# Mutational analysis of a minibinder against a Brevibacillus DUF4236 protein

The target was a DUF4236 domain-containing protein from Brevibacillus.

Target sequence: MSKFSFTGSFSYRSAGKKFLLFVPKGVGGTFAISNNSRRSFVLILDGIKEFSVKPYSIARIGIASPGFPTRISIQTRGAARGSFIYQQNQQK

Starting minibinder sequence: SLMIRRARRRILRLVRRAEITEQEIAMAFLRLFARVRREVPDGDERSRQLQEVFRLYLEVLAAWDRVERRRAGLPPQ

The two are predicted to dock like this:
């Protein structure tokens, strides 16, 4: 199976929980996200952990291959802009 | 959305007939996720549809697990 990656950007104008990406069961990799805005937001990996992402900062997180899908969201406090990349770990 | 409803019907049929593997399910959902990102403009609606795809994936995995448990002779959860 070929290595798989996703990239994306976001530009939200409201506060709330915004879904970014899911990682299917058995698919592990590295997730990186940049906050290109003046407000912090919380990066949420459902069932795992939450991380505050400071203004104009980057967070990088490894995602193991868990026995369940991983939903990746941000909790915004207002307007939020940025981008992300997910890179699947090389298999075998 | 119509894209997601069509995918739901097709994938659940394959699962119920034991015609799809868990790896094939994962790849189908990665492709569906990518399609929503490509076709739905960035914003709250895209976020909503990505969440819908994720909920569908969970539903499909639950159905798949039930089929696999029956084939193995195990009781349902």
């Amino acid at each position: 199976m070929s290595k798989f990656s996703f990239t994306g950007s976001f530009s939200y104008r409201s506060a709330g929980k915004k879904f970014l990406l899911f990682v299917p069961k058995g698919v592990g990799g590295t997730f990186a996200i940049s906050n290109n805005s003046r407000r912090s937001f919380v990066l949420i990996l459902d069932g795992i952990k939450e991380f505050s992402v400071k203004p104009y900062s980057i967070a990088r997180i490894g995602i193991a291959s868990p026995g369940f899908p991983t939903r990746i969201s941000i909790q915004t406090r207002g307007a939020a802009r940025g981008s992300f990349i997910y890179q699947q770990n090389q298999q075998k | 959305s119509l894209m997601i409803r069509r995918a739901r019907r097709r994938i659940l049929r394959l699962v119920r007939r034991a015609e799809i593997t868990e790896q094939e399910i994962a790849m189908a959902f990665l492709r569906l996720f990518a399609r929503v990102r490509r076709e739905v403009p960035d914003g709250d609606e895209r976020s909503r549809q990505l969440q819908e795809v994720f909920r569908l994936y969970l539903e499909v995995l639950a159905a798949w697990d039930r089929v696999e448990r029956r084939r193995a002779g195990l009781p349902p959860q």

All structures and effects on binding described here came from computational prediction, and none was measured in the laboratory.

## Helix 3 opposite target Phe19 and Tyr12

In round 1, the Gln51Val mutant was predicted to bind less avidly than the parent sequence, at this stage the starting design. Gln51, in helix 3 of the binder, had rested against target Phe19. The mutant could not be placed on the target with confidence, so its contacts offered no explanation. Valine branches close to the backbone and is poorly suited to helices, which may have contributed. Gln51 was retained.

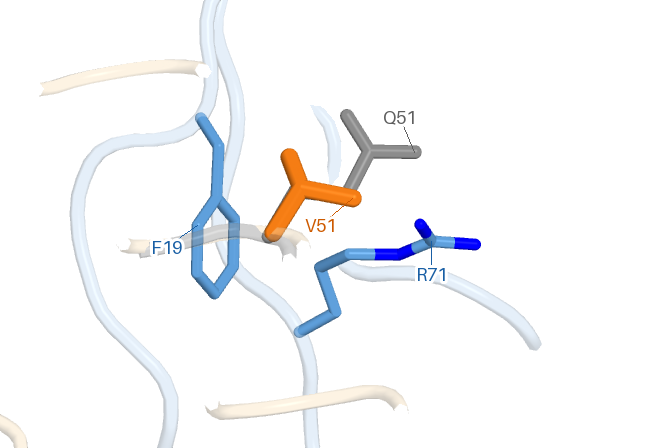
Gln51Val overlaid on the parent pose near target Phe19 and Arg71, with the old side chain in gray, the new one in orange and target residues in blue. Only one of the repeated predictions is pictured each time, with dashes for its possible hydrogen bonds; a bond that most other predictions lack is treated as absent in the text.

In round 2, the Gly43Ser variant was expected to bind far more tightly than the parent sequence. Gly43, at the start of helix 3, had only grazed target Tyr12. Serine lay against target Ser11 and Tyr12 and hydrogen bonded to the Ser11 backbone, while binder Asp42 gave up its own bond to that backbone and its contact with target Phe10. A small polar side chain probably fastened the end of the helix more directly to this strand. Gly43Ser was carried forward.

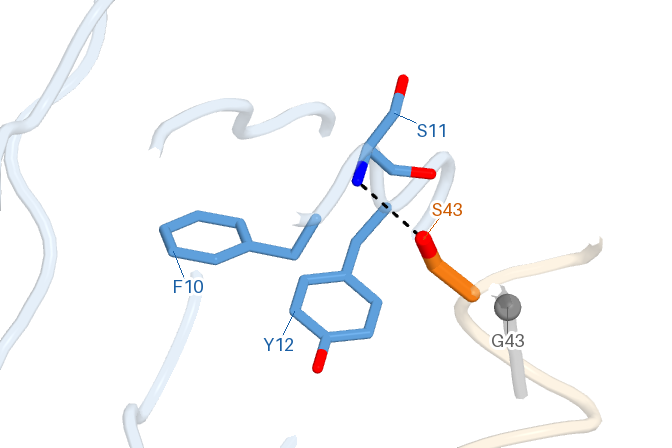
Gly43Ser beside target Phe10, Ser11 and Tyr12.

## Nonpolar contacts and salt bridges

For Leu30Gln, in round 3, the predicted change in binding was a large decrease from the new parent sequence. Leu30, in helix 2, had nestled among target Phe4, Phe22 and Pro24, whereas the mutant gave no reliable complex. Burying a polar amide among these nonpolar rings was probably costly, and the leucine stayed.

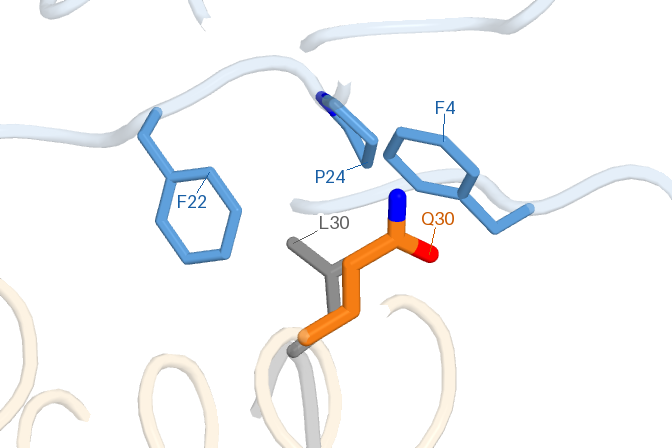
Leu30Gln overlaid on the parent pose, with target Phe4, Phe22 and Pro24.

Incorporating Asp44Met in round 4 sharply reduced the predicted affinity. In helix 3 of the parent sequence, Asp44 had formed a salt bridge with target Lys18 and a hydrogen bond to the backbone of target Arg13. Methionine has neither the charge nor the strong hydrogen bond acceptors of a carboxylate, which may explain why no convincing binding mode emerged. The mutation was discarded.

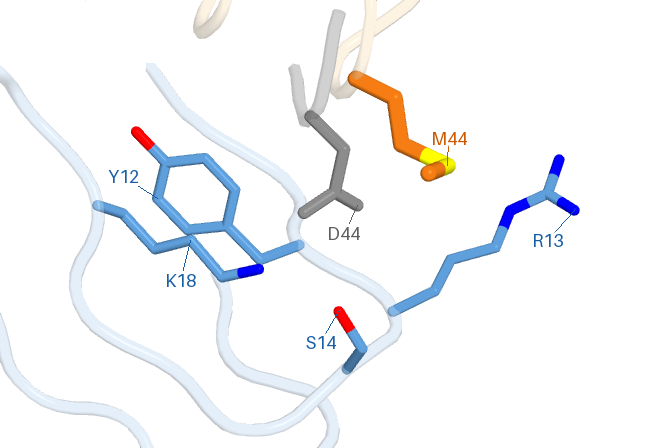
Asp44Met overlaid on the parent pose, with target Tyr12, Arg13, Ser14 and Lys18.

The double mutant of round 5, Phe33Val with Asp44Leu, was predicted to bind far less avidly than the parent sequence. Phe33, in helix 2, had touched target Phe6, Phe19, Leu21 and Phe22, and valine offered much less surface, while leucine removed the charge facing target Lys18. The placement of the mutant was uncertain. Given round 4, losing the aspartate might have sufficed, but the two effects could not be separated, and neither mutation was kept.

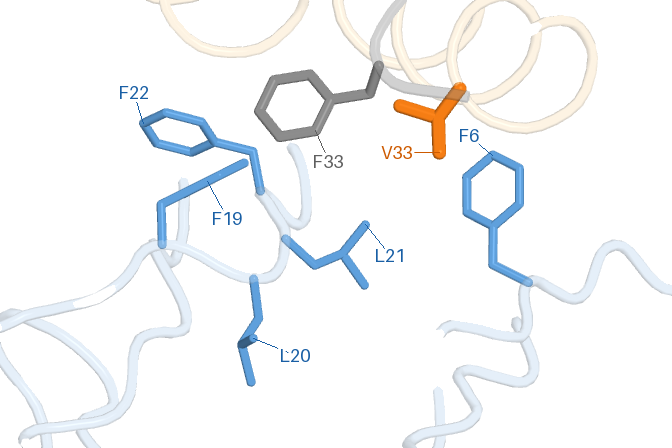
Phe33Val with target Phe6, Phe19, Leu20, Leu21 and Phe22.

In round 6, the Glu22Gln variant was expected to bind much more weakly than the parent sequence. Glu22, in helix 2, had lain along target Lys25 and formed a salt bridge with it, but the variant found no dependable position on the target. Because glutamine is almost the same size as glutamate, the charge appeared to be the property that mattered. Glu22 was retained.

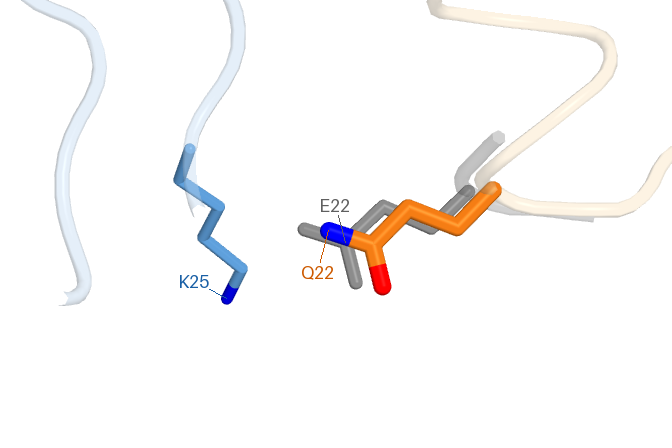
Glu22Gln overlaid on the parent pose beside target Lys25.

## The surface around target Phe19 and Pro24

Round 7 combined Arg37Val with Leu50Met, and the computed change in binding was a large increase. Arg37, in helix 2, had contacted target Phe6 and Phe84 and hydrogen bonded to the backbone at target Ser9 and Leu20, whereas valine only brushed target Phe6, Thr7, Gly8 and Phe84. In helix 3, Met50 kept the leucine's contact with target Phe19 and also reached target Leu21, which binder Phe33 no longer touched. Binder Leu30, Arg31 and Asp44 gained contacts with target Tyr86, Phe4 and Tyr12, respectively.

Removing a bulky charged residue and adding a flexible nonpolar one may have let the helices settle more closely, although neither mutation could be credited alone. Both joined Gly43Ser in the parent sequence.

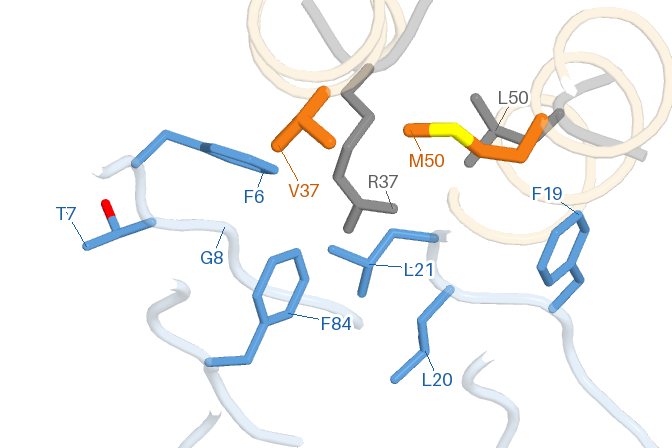
Arg37Val and Leu50Met among target Phe6, Thr7, Gly8, Phe19, Leu20, Leu21 and Phe84.

Introducing Ser47Trp in round 8 greatly lowered the modelled affinity. Ser47, in helix 3, had hydrogen bonded to target Tyr12 and to the backbone of target Phe19. Tryptophan exchanged these bonds for packing against target Lys18 and Phe19, and binder Asp44 lost both its salt bridge and its contact with target Tyr12. The indole seemed too large for this polar site and was not adopted.

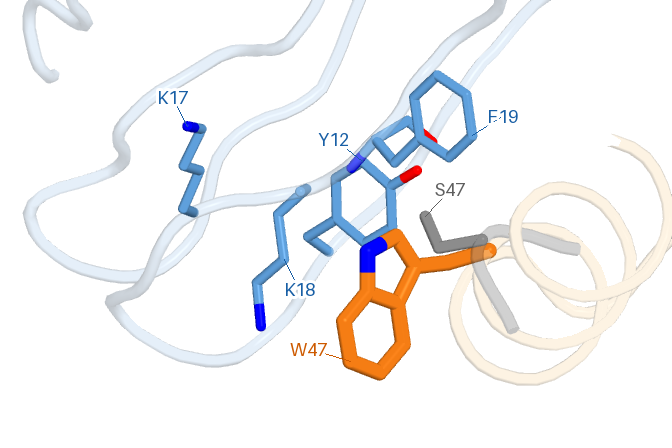
Ser47Trp with target Tyr12, Lys17, Lys18 and Phe19.

In round 9, the mutant carrying Arg46Gln and Ser47Asp was predicted to bind less avidly than the parent sequence. Arg46, in helix 3, had hydrogen bonded to the backbone of target Ser9, which the shorter glutamine scarcely reached. Asp47 lay against target Phe19 and kept the bond to its backbone, but not the bond to target Tyr12. Binder Asp44 lost the same contacts as in round 8, perhaps because a second carboxylate now sat one turn away. Either mutation could have been responsible for the decline, and both were dropped.

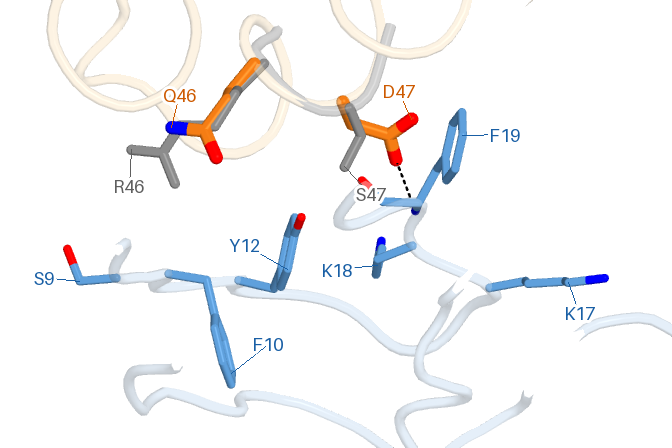
Arg46Gln and Ser47Asp with target Ser9, Phe10, Tyr12, Lys17, Lys18 and Phe19.

The round 10 variant, Ala26Val with Phe33Val, was expected to bind far more weakly than the parent sequence. Both helix 2 residues had touched target Pro24, and Phe33 had also met target Phe6 and Phe22. No trustworthy complex was obtained. Crowding at position 26, lost packing at position 33 and the cost of two valines in one helix were all plausible causes. The parent sequence stood.

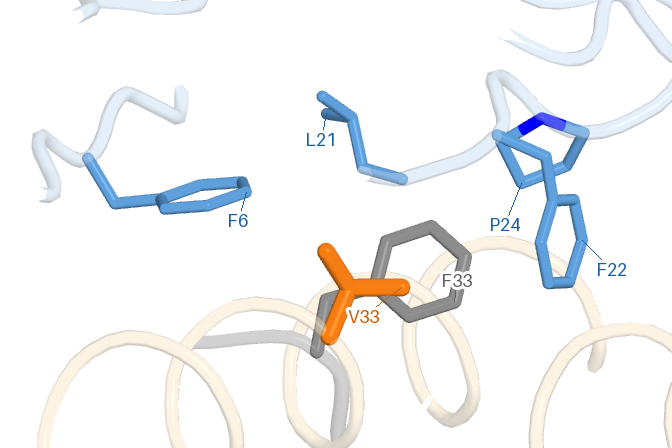
Phe33Val overlaid on the parent pose, with target Phe6, Leu21, Phe22 and Pro24.

For Gln51Phe, in round 11, essentially no change in binding was predicted. Phenylalanine leaned on target Phe19 as glutamine had, and the aromatic ring found no additional partner. The mutation was not carried forward.

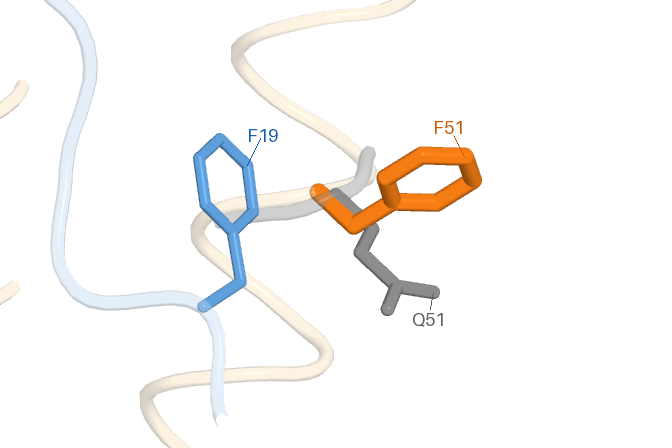
Gln51Phe beside target Phe19.

Incorporating Ala26Met in round 12 strongly reduced the computed affinity. Ala26 had fitted against target Pro24, but with methionine the binder shifted, the new side chain met target Ile58, and the salt bridge between binder Glu22 and target Lys25 disappeared. There was probably little room beside the proline, a reading also consistent with round 10. The alanine was kept.

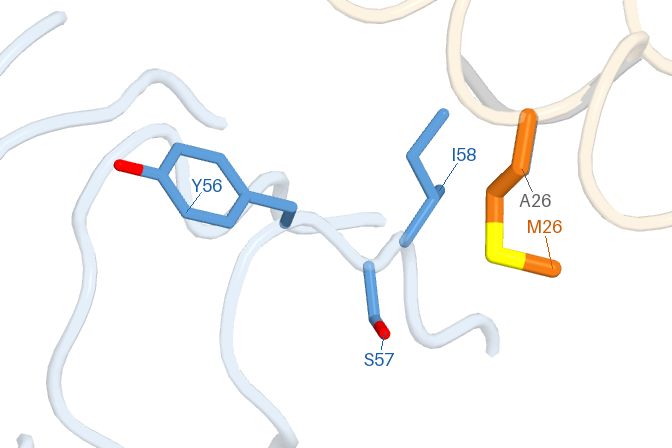
Ala26Met near target Tyr56, Ser57 and Ile58, with the parent binder overlaid on the new pose.

The Gln51Glu mutant of round 13 was predicted to bind about as avidly as the parent sequence. Glutamate preserved the contact with target Phe19. Binder position 51 had thus accepted an amide, an aromatic ring and an acid, suggesting that the valine of round 1 had suffered from its short, branched shape more than from its nonpolar character. Gln51 remained.

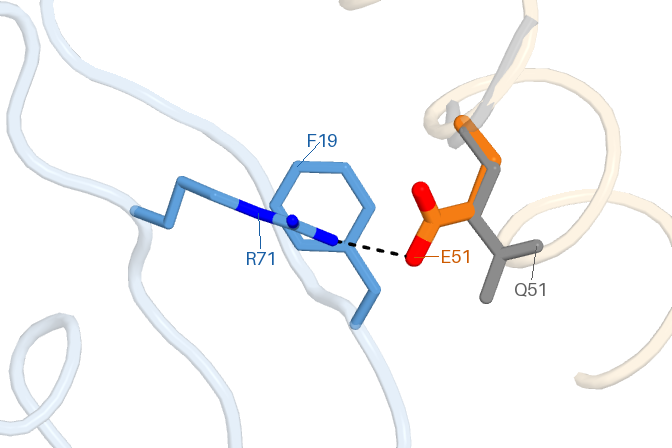
Gln51Glu with target Phe19 and Arg71.

## Contacts at target Tyr12 and Phe22

In round 14, the Ser43Tyr variant was expected to bind more weakly than the parent sequence. Tyrosine spread across target Phe10, Ser11 and Tyr12 but lacked the serine's hydrogen bond to the Ser11 backbone. Target Tyr12 also lost its contact with binder Asp44 and its hydrogen bond with binder Ser47. The larger surface apparently did not compensate for disturbing this network, and Ser43 was retained.

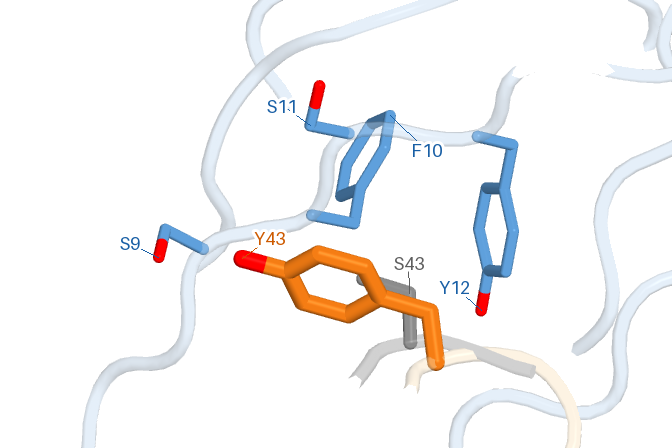
Ser43Tyr with target Ser9, Phe10, Ser11 and Tyr12.

Round 15 paired Phe29Val with Ser47Trp, and the predicted change in binding was a large decrease. In helix 2, Val29 rested on target Phe22, which Phe29 had only skimmed, while Trp47 touched target Phe19 without either of the serine's hydrogen bonds. The binder moved, so that its Leu30 traded target Tyr86 for Phe22, its Phe33 gained target Phe19 and Leu20, and its Ser43 lost the bond to target Ser11 and the contact with Tyr12. Since Ser47Trp alone had been very damaging, it was the likelier cause, and the effect of Phe29Val remained unresolved. Neither was kept.

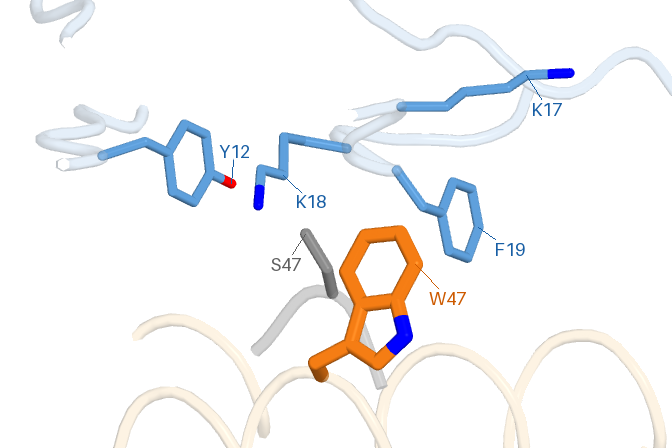
Ser47Trp near target Tyr12, Lys17, Lys18 and Phe19.

Introducing Phe33Gln in round 16 raised the predicted affinity. Of the phenylalanine's contacts with target Phe6, Phe22 and Pro24, glutamine kept only Phe22, but it added a hydrogen bond to that residue's backbone. Binder Phe29, Ala34 and Val37 also gained packing against target Phe22, Phe4 and Phe6, respectively. The slimmer amide probably satisfied a backbone group that neither phenylalanine nor valine could, while allowing its neighbours to approach. Phe33Gln was carried forward.

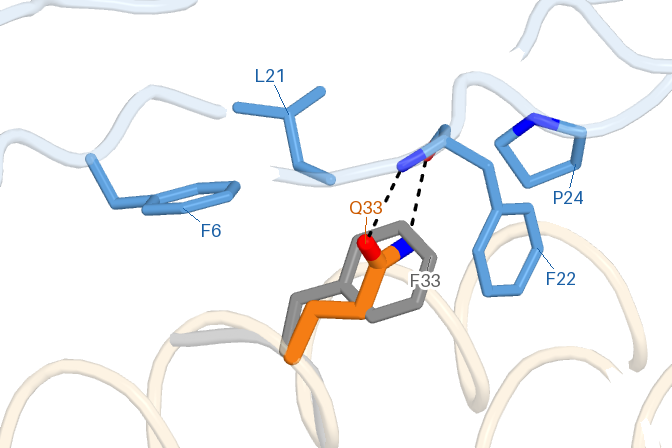
Phe33Gln with target Phe6, Leu21, Phe22 and Pro24.

## The interface as a whole

The best design contained Phe33Gln, Arg37Val, Gly43Ser and Leu50Met, and was predicted to bind far more tightly than the starting design.

Final sequence: SLMIRRARRRILRLVRRAEITEQEIAMAFLRLQARVVREVPDSDERSRQMQEVFRLYLEVLAAWDRVERRRAGLPPQ

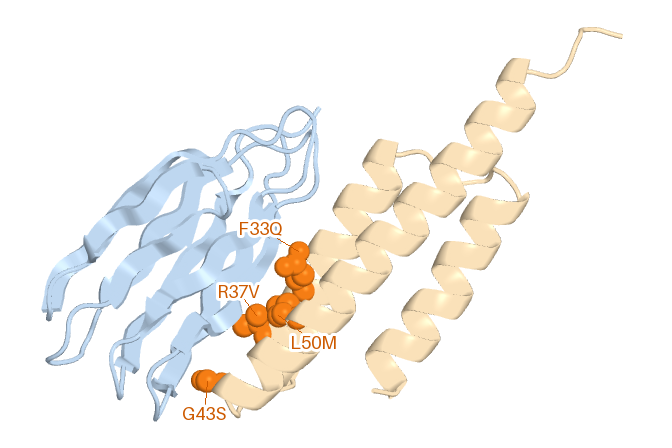
The whole final complex, with the target in pale blue, the binder in pale orange and the side chains that differ from the start as orange spheres.

The predictions favored nonpolar side chains over the target's aromatic surface. Binder Leu30 covered target Phe4, Pro24 and Tyr86, while Val37 and Met50, tested only together, met target Phe6 and Phe84, and target Phe19, respectively. Binder Phe54 and Tyr57 lay against target Phe22 and Pro69 but were never varied. Along the target's strands, the preference was for modestly sized polar residues bonded to the backbone: binder Gln33 to target Phe22, Ser43 to target Ser11 and Ser47 to target Phe19. Binder Arg46 made a similar bond to target Ser9, although its contribution was not isolated. Acidic residues were favored at binder positions 22 and 44, opposite target Lys25 and Lys18, as was a small alanine at position 26 against target Pro24.

The predictions disfavored neutralizing either acid, placing a polar amide at binder position 30, or introducing bulky residues at positions 26, 43 and 47, where new contacts came at the expense of existing hydrogen bonds or salt bridges. Binder position 51 offered the most freedom, with valine the only tested residue to avoid there.